Side-chain replacements in a nanobody against a Listeria PRD domain-containing protein

The target is a PRD domain-containing protein from Listeria, with the sequence: MSFETDWQMISERSGDAMFFEKVMKKAKTEAEHDGIFLEPAQELGLASHVAAMIRRGREGEMFTIEDKALFDEVSLDSLYLAARICGMVSGIHEDEKYLLSIHFETAKLN

The starting nanobody, numbered sequentially along its chain like the target, is: QVQLAESGGGLVQPGGSLRLSCSASGGIDRFFTMGWYRQAPGKQRELVASIFIYPPEVTNYADSVKGRFTISRDNVEKRVYLEMNNLKPEDTAVYYCNAKFLAREYWGQGTQVTVSS

The two are predicted to dock like this:
Amino acid sequence: MSFETDWQMISERSGDAMFFEKVMKKAKTEAEHDGIFLEPAQELGLASHVAAMIRRGREGEMFTIEDKALFDEVSLDSLYLAARICGMVSGIHEDEKYLLSIHFETAKLN
Amino acid sequence: QVQLAESGGGLVQPGGSLRLSCSASGGIDRFFTMGWYRQAPGKQRELVASIFIYPPEVTNYADSVKGRFTISRDNVEKRVYLEMNNLKPEDTAVYYCNAKFLAREYWGQGTQVTVSS
């Protein structure tokens, strides 16, 4: 399937396509400001994660991380960026930033 | 140390199906991506399929297997699967499970898949 087709499906699955697009625009702009440029597959992965995060917030599903030490290797700038994006989404656990930060940290390896 | 374990390989006739399974010591939730690679005799190891552990909707496939193979994860069993349908002799190879987190990469020992009449 094409990038555009996958993107459309992800946007719809978020349950709020307009808000999803707003969050993704902000995430990409902030990442680029920090010198982080996602490849197309990485962008779809981030998008799918953001859509799921928005859905979790709407449905009241809370994820926590039992072993935060796994994330000690994530740079502070990737974690801070993730925290800003998570802050746009209501109803999610603060631990969401750790999961989201992996996308930004991994993209630095490009 | 992380250990990946594959299962489900074997001998099958052309047109047949197999399902490969991969598990990880300590669970799969500590990885960002997992996938399957294969290596046929005299050839280089190649990506077959990959999946993000978070979120699992994003998958990637080699062109040669699109429409025939499906990668998936099972959150209850903590496994990654490769469903292989309409198998062809050229799919004969050792199949390796792979897992990645940041700069870390892990490999299984491999499971043989042989497609022959």

All structures here are computed rather than measured, so every effect on binding is a prediction.

1. P55→D, in the binder's CDR2, seems to enhance predicted affinity over the starting design, the first reference. Proline rests against target S48 and H49, whereas aspartate forms a salt bridge with target R56. Binder Y54 also gains contact with target F63. Pairing a negative charge with the arginine probably outweighs the lost packing, and this candidate becomes the reference.

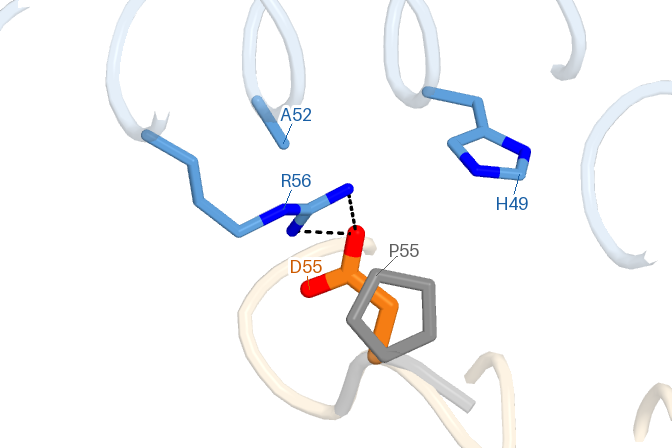
P55→D near target H49, A52 and R56, with the old binder overlaid on the new pose, the old side chain gray, the new one orange and target residues blue. Dashes in these pictures mark polar contacts in a single prediction; the description keeps to bonds found in a majority of the models.

2. V58→I + L102→I gives a variant expected to associate much more readily than the reference. In CDR2, the longer isoleucine keeps valine's contact with target S48 and extends to H49. In CDR3, the new isoleucine meets the same target residues as leucine: E73, I102 and E105. Binder F101 gains target E73, while binder E57 leaves A52. Closer nonpolar packing is plausible, but this candidate cannot divide the credit. Both replacements are carried forward.

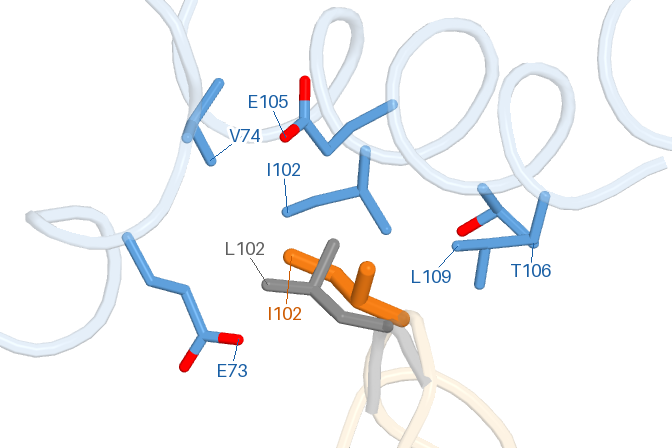
L102→I beside target E73, I102, E105 and neighboring residues.

3. Following Y54→L in CDR2, modeled binding is enhanced. Tyrosine touches target F63 and L99; leucine keeps only L99. Binder D55 now lies against F63, and binder E57 forms a salt bridge with target R56, although it also approaches the like-charged E61. Binder F52, F101 and A103 give up target G45, F71 and L109, respectively. The smaller side chain may let the loop's acidic residues settle around R56. Leucine joins the reference.

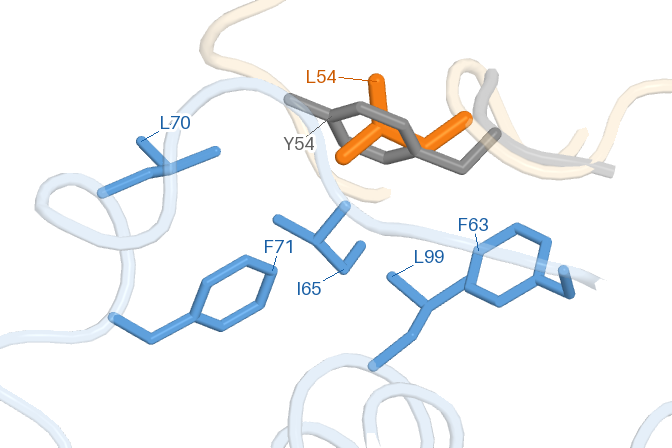
Y54→L among target F63, L70, F71 and L99.

4. Predicted binding strength for the D55→N variant seems lower than for the reference. Asparagine is about the size of aspartate but neutral, so the salt bridge with target R56 becomes a hydrogen bond, and contact with target F63 lapses. Such a close substitution suggests that the charge itself matters. D55 is retained.

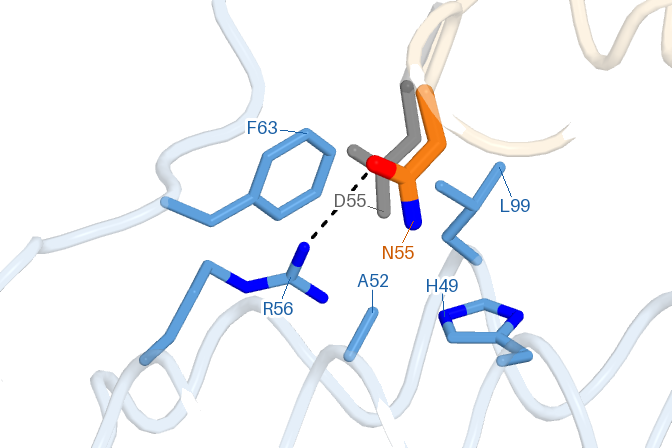
D55→N near target H49, R56 and F63.

5. Relative to the reference, F32→W in CDR1 makes the nanobody a much poorer predicted binder. Phenylalanine sits against target L99, I102 and H103. Tryptophan keeps only I102 of these, turning toward target F71 and V74 and hydrogen bonding to the L70 backbone. Binder F52 also loses target H49. The larger ring apparently cannot occupy the original site, and its new contacts do not compensate. F32 stays.

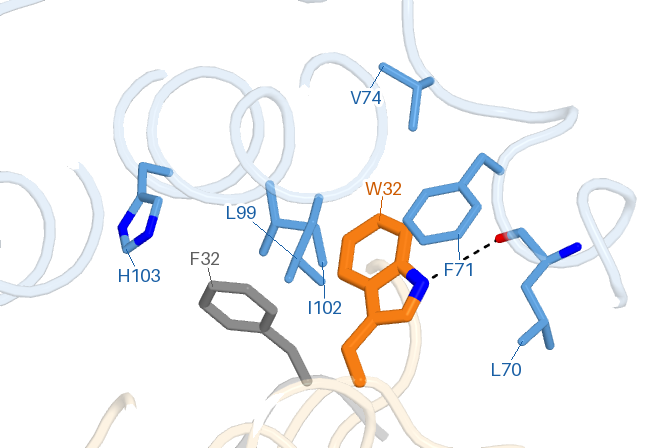
F32→W among target L70, F71, V74, L99, I102 and H103.

6. If the binder is given F52→Y + L54→I, both in CDR2, it is expected to bind far worse. Tyrosine keeps phenylalanine's contact with target H103 and adds a hydrogen bond to it, but loses H49. Isoleucine keeps target L99 and reaches F63, which binder D55 no longer touches. Either the added hydroxyl or the branching near the backbone could unsettle the loop, and their effects cannot be separated. Neither is kept.

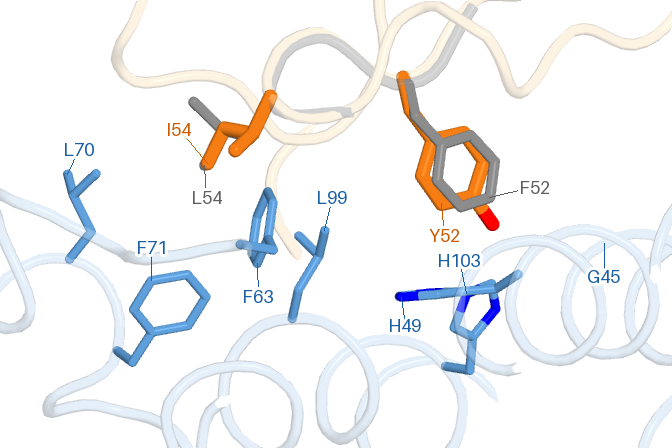
F52→Y + L54→I near target H49, F63, L99 and H103.

7. D55→Y seems to diminish predicted affinity greatly. Tyrosine spreads across target H49, A52, R56 and L99 and hydrogen bonds to R56 and E96, but aspartate's salt bridge and F63 contact are gone. As with asparagine, a neutral partner for R56 appears inadequate, even one that covers more surface, and the bulky ring may add strain. The reference keeps D55.

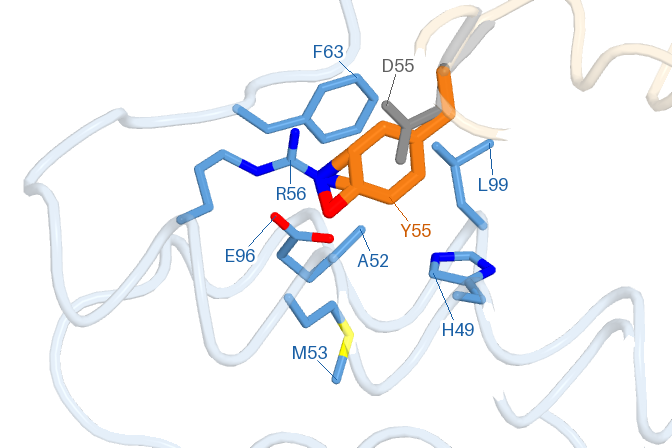
D55→Y among target H49, A52, R56, E96 and L99.

8. I58→V gives a variant predicted to associate less readily than the reference. Valine still touches target S48 and H49 but falls short of A52, which binder E57 contacts instead. Isoleucine's extra carbon probably fills space along this helix. The reversal also suggests that I58 supplies at least part of the gain in candidate 2, and it is retained.

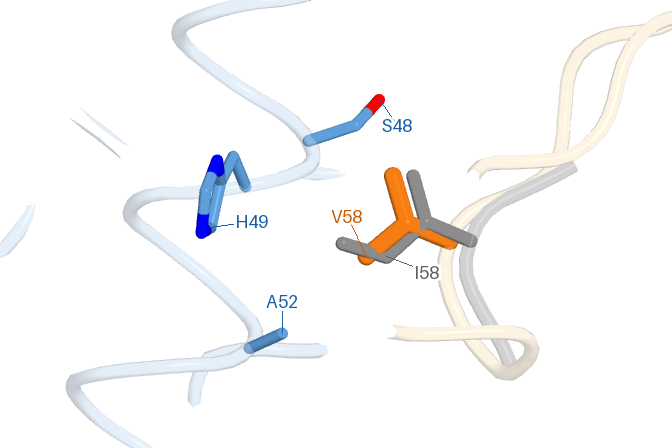
I58→V beside target S48, H49 and A52.

9. Following F32→I, computed binding is sharply reduced. Isoleucine touches target F71 and I102 but misses L99 and H103. The neighbors rearrange, with binder F52 moving from target H49 to L99 and binder L54 from L99 to F71. Hydrophobicity alone seems insufficient, since both isoleucine and tryptophan lose contacts that the flat phenyl ring makes. The reference is unchanged.

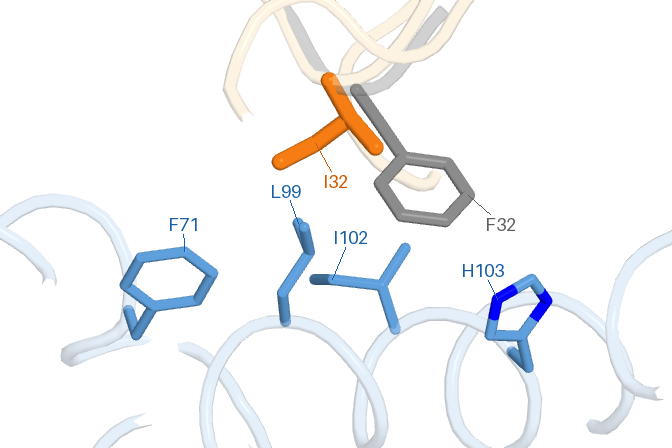
F32→I near target F71, L99, I102 and H103.

10. Modeled binding strength for the F52→H variant appears lower than for the reference. Phenylalanine lies against target H49 and H103, whereas histidine only grazes them. The smaller, more polar ring probably covers these two target histidines less well than a nonpolar side chain does. F52 remains.

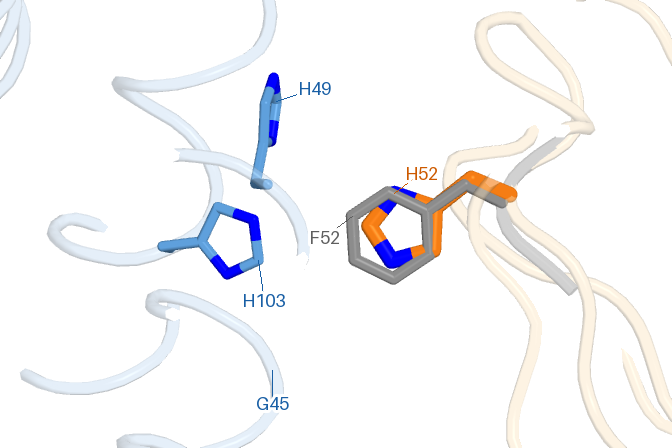
F52→H near target G45, H49 and H103.

11. Relative to the reference, F52→L + F101→Y makes the nanobody a roughly equivalent predicted binder. Leucine keeps target H49 but loses H103. In CDR3, tyrosine preserves phenylalanine's packing against target E73 and I102, and exchanges packing on L70 for a hydrogen bond to its backbone. Both replacements may be tolerated, or one may offset the other. With no clear gain, neither is adopted.

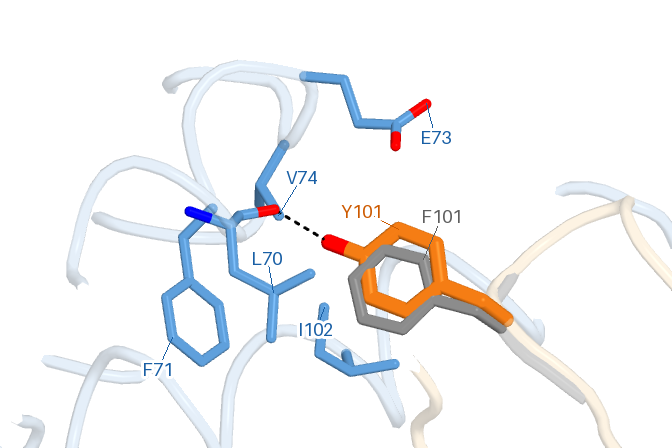
F101→Y beside target L70, E73 and I102.

12. If the binder is given L54→F, it is predicted to bind the target worse. Phenylalanine adds target F63 and L70 to leucine's contact with L99, but binder D55 loses F63. This resembles the earlier arrangement with tyrosine, and suggests that an aromatic ring here crowds the neighboring aspartate. L54 is kept.

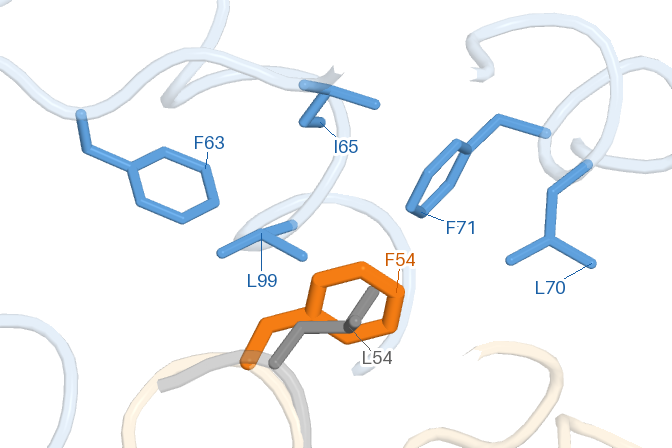
L54→F among target F63, L70 and L99.

13. F32→S seems to diminish modeled affinity severely. Serine only brushes target I102 and leaves L99 and H103 altogether. Binder F52 again shifts from target H49 to L99, and binder I58 loses A52. A small polar residue probably leaves the site unfilled and, like the other replacements here, deprives CDR2 of support. The reference retains F32.

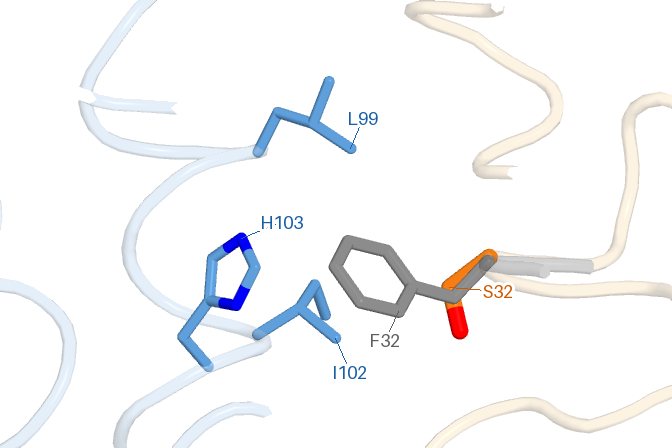
F32→S near target L99, I102 and H103.

14. F101→R gives a variant expected to associate less readily than the reference. Arginine forms a salt bridge with target E73 and a hydrogen bond to the L70 backbone, but gives up the ring's packing against L70, E73 and I102. Binder F32 also slips from target L99 and H103, and binder F52 from H49. The polar gains apparently do not repay the disturbed packing, and F101 stays.

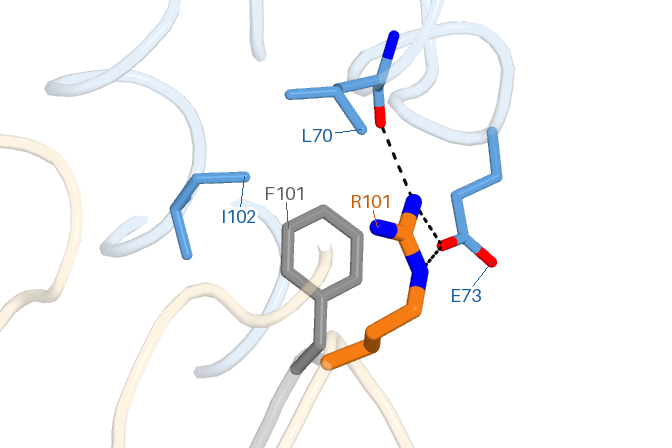
F101→R beside target L70, E73 and I102.

15. Following R30→L in CDR1, predicted binding is greatly reduced. Both side chains make only glancing contact with target L70, so direct contacts do not explain the result. Elsewhere, binder D55 loses target F63, E57 loses its salt bridge with R56, and I58 loses A52. The arginine may act indirectly, through loop shape or charge, and it is retained.

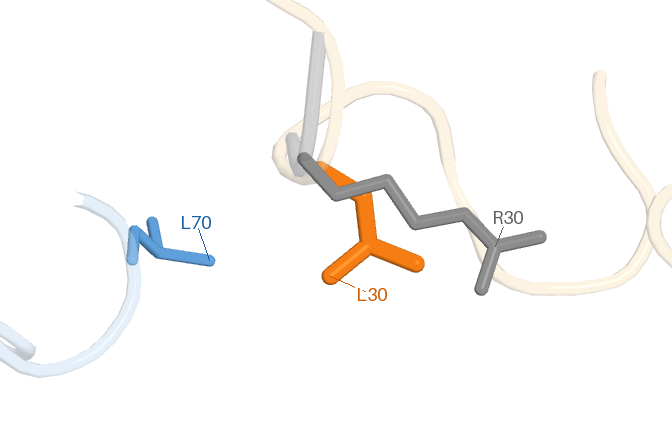
R30→L near target L70.

16. Computed binding strength for the A103→P variant, altered in CDR3, is far lower than for the reference. Alanine scarcely reaches target L109 and proline has no lasting contact, so little is lost locally. However, binder F32 leaves target L99 and H103, and binder F52 leaves H49. Proline restricts the backbone and may reshape CDR3 enough to shift the whole binder. A103 remains.

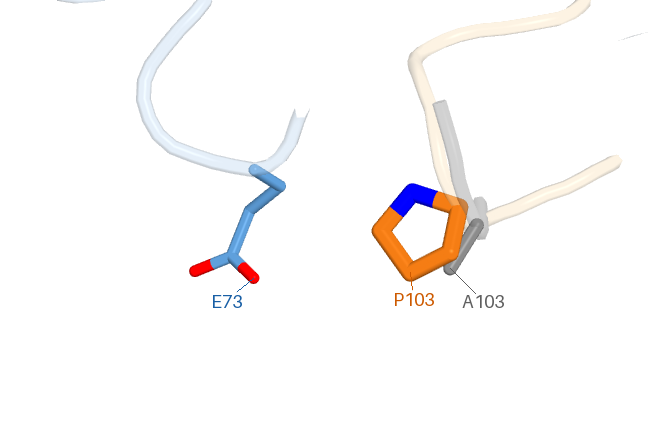
A103→P near target E73, with the old binder overlaid on the new pose.

17. Relative to the reference, D55→P + F101→H makes the nanobody a far poorer predicted binder. Proline makes no stable contact, forfeiting the salt bridge with target R56 and the packing on F63. Histidine hydrogen bonds to target E73 in place of phenylalanine's packing against L70, E73 and I102. Binder F32 and F52 again lose their target histidines. Both replacements may contribute, and neither is carried forward.

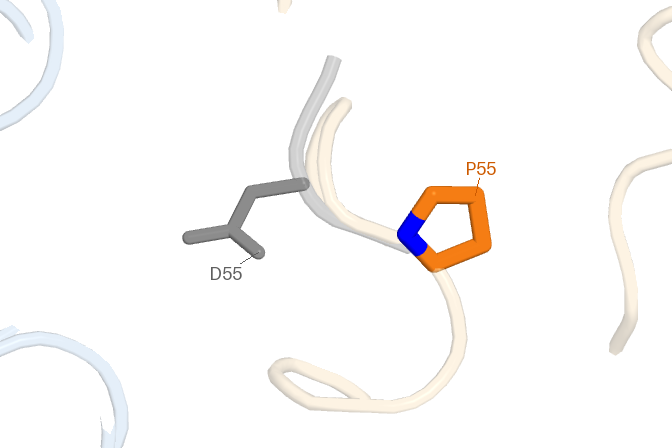
D55→P, with the old binder overlaid on the new pose and no target residue close enough to be drawn.

18. If the binder is given I58→V + F101→H, it is expected to bind much worse. Valine again misses target A52, and histidine again trades packing for a hydrogen bond to target E73. Binder F32 moves from target L99 and H103 to L70 and F71, and binder I102 loses target I102. Because I58→V alone costs less, histidine probably adds its own penalty. The reference stands.

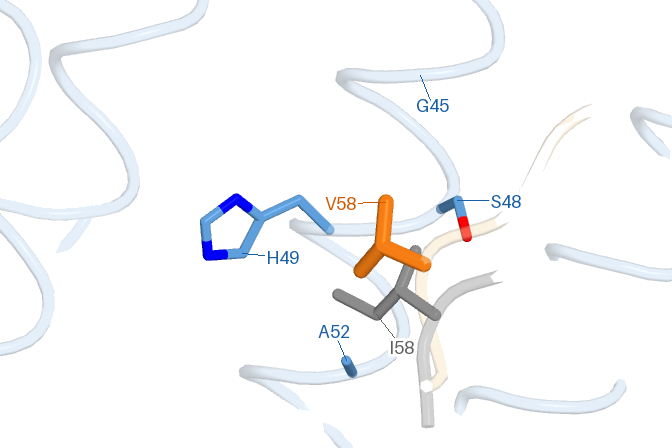
I58→V beside target G45, S48, H49 and A52.

The best design combines Y54→L + P55→D + V58→I + L102→I. It has a confidently modeled interface and is predicted to bind far better than the starting nanobody. Its sequence is: QVQLAESGGGLVQPGGSLRLSCSASGGIDRFFTMGWYRQAPGKQRELVASIFILDPEITNYADSVKGRFTISRDNVEKRVYLEMNNLKPEDTAVYYCNAKFIAREYWGQGTQVTVSS

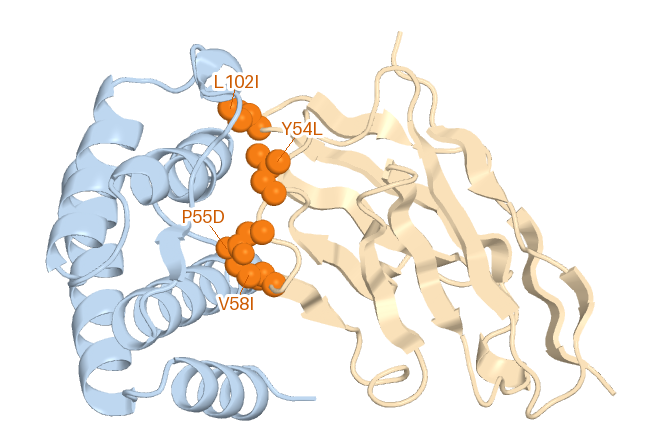
The final complex, with the target pale blue, the binder pale orange and side chains that differ from the start shown as orange spheres.

Against this target, the predictions favor a nonpolar center flanked by charge pairs. Binder position 32 calls for phenylalanine against target L99, I102 and H103. Around it, they favor a nonpolar residue at 52 against target H49, leucine at 54 against L99, and isoleucine at 58 along S48, H49 and A52. Position 101 suits phenylalanine, or possibly tyrosine, beside target L70, E73 and I102. Binder I102 packs alongside it, though its separate contribution is untested.

At the edges, the best-supported charge pair is binder D55 with target R56. The final model also pairs binder E57 with target R55 and R56, binder R104 with target E73, and framework K66 with target D6, although no replacement tests these directly.

The predictions disfavor resizing F32, placing an aromatic ring at 54, neutralizing 55, shortening 58, and exchanging packing at 52 or 101 for histidine, or at 101 for arginine. They also favor keeping R30 and avoiding proline at 103, even though these positions make little direct contact. Added hydrogen bonds or broader contact are poor guides here when they displace the central packing or the salt bridge to target R56.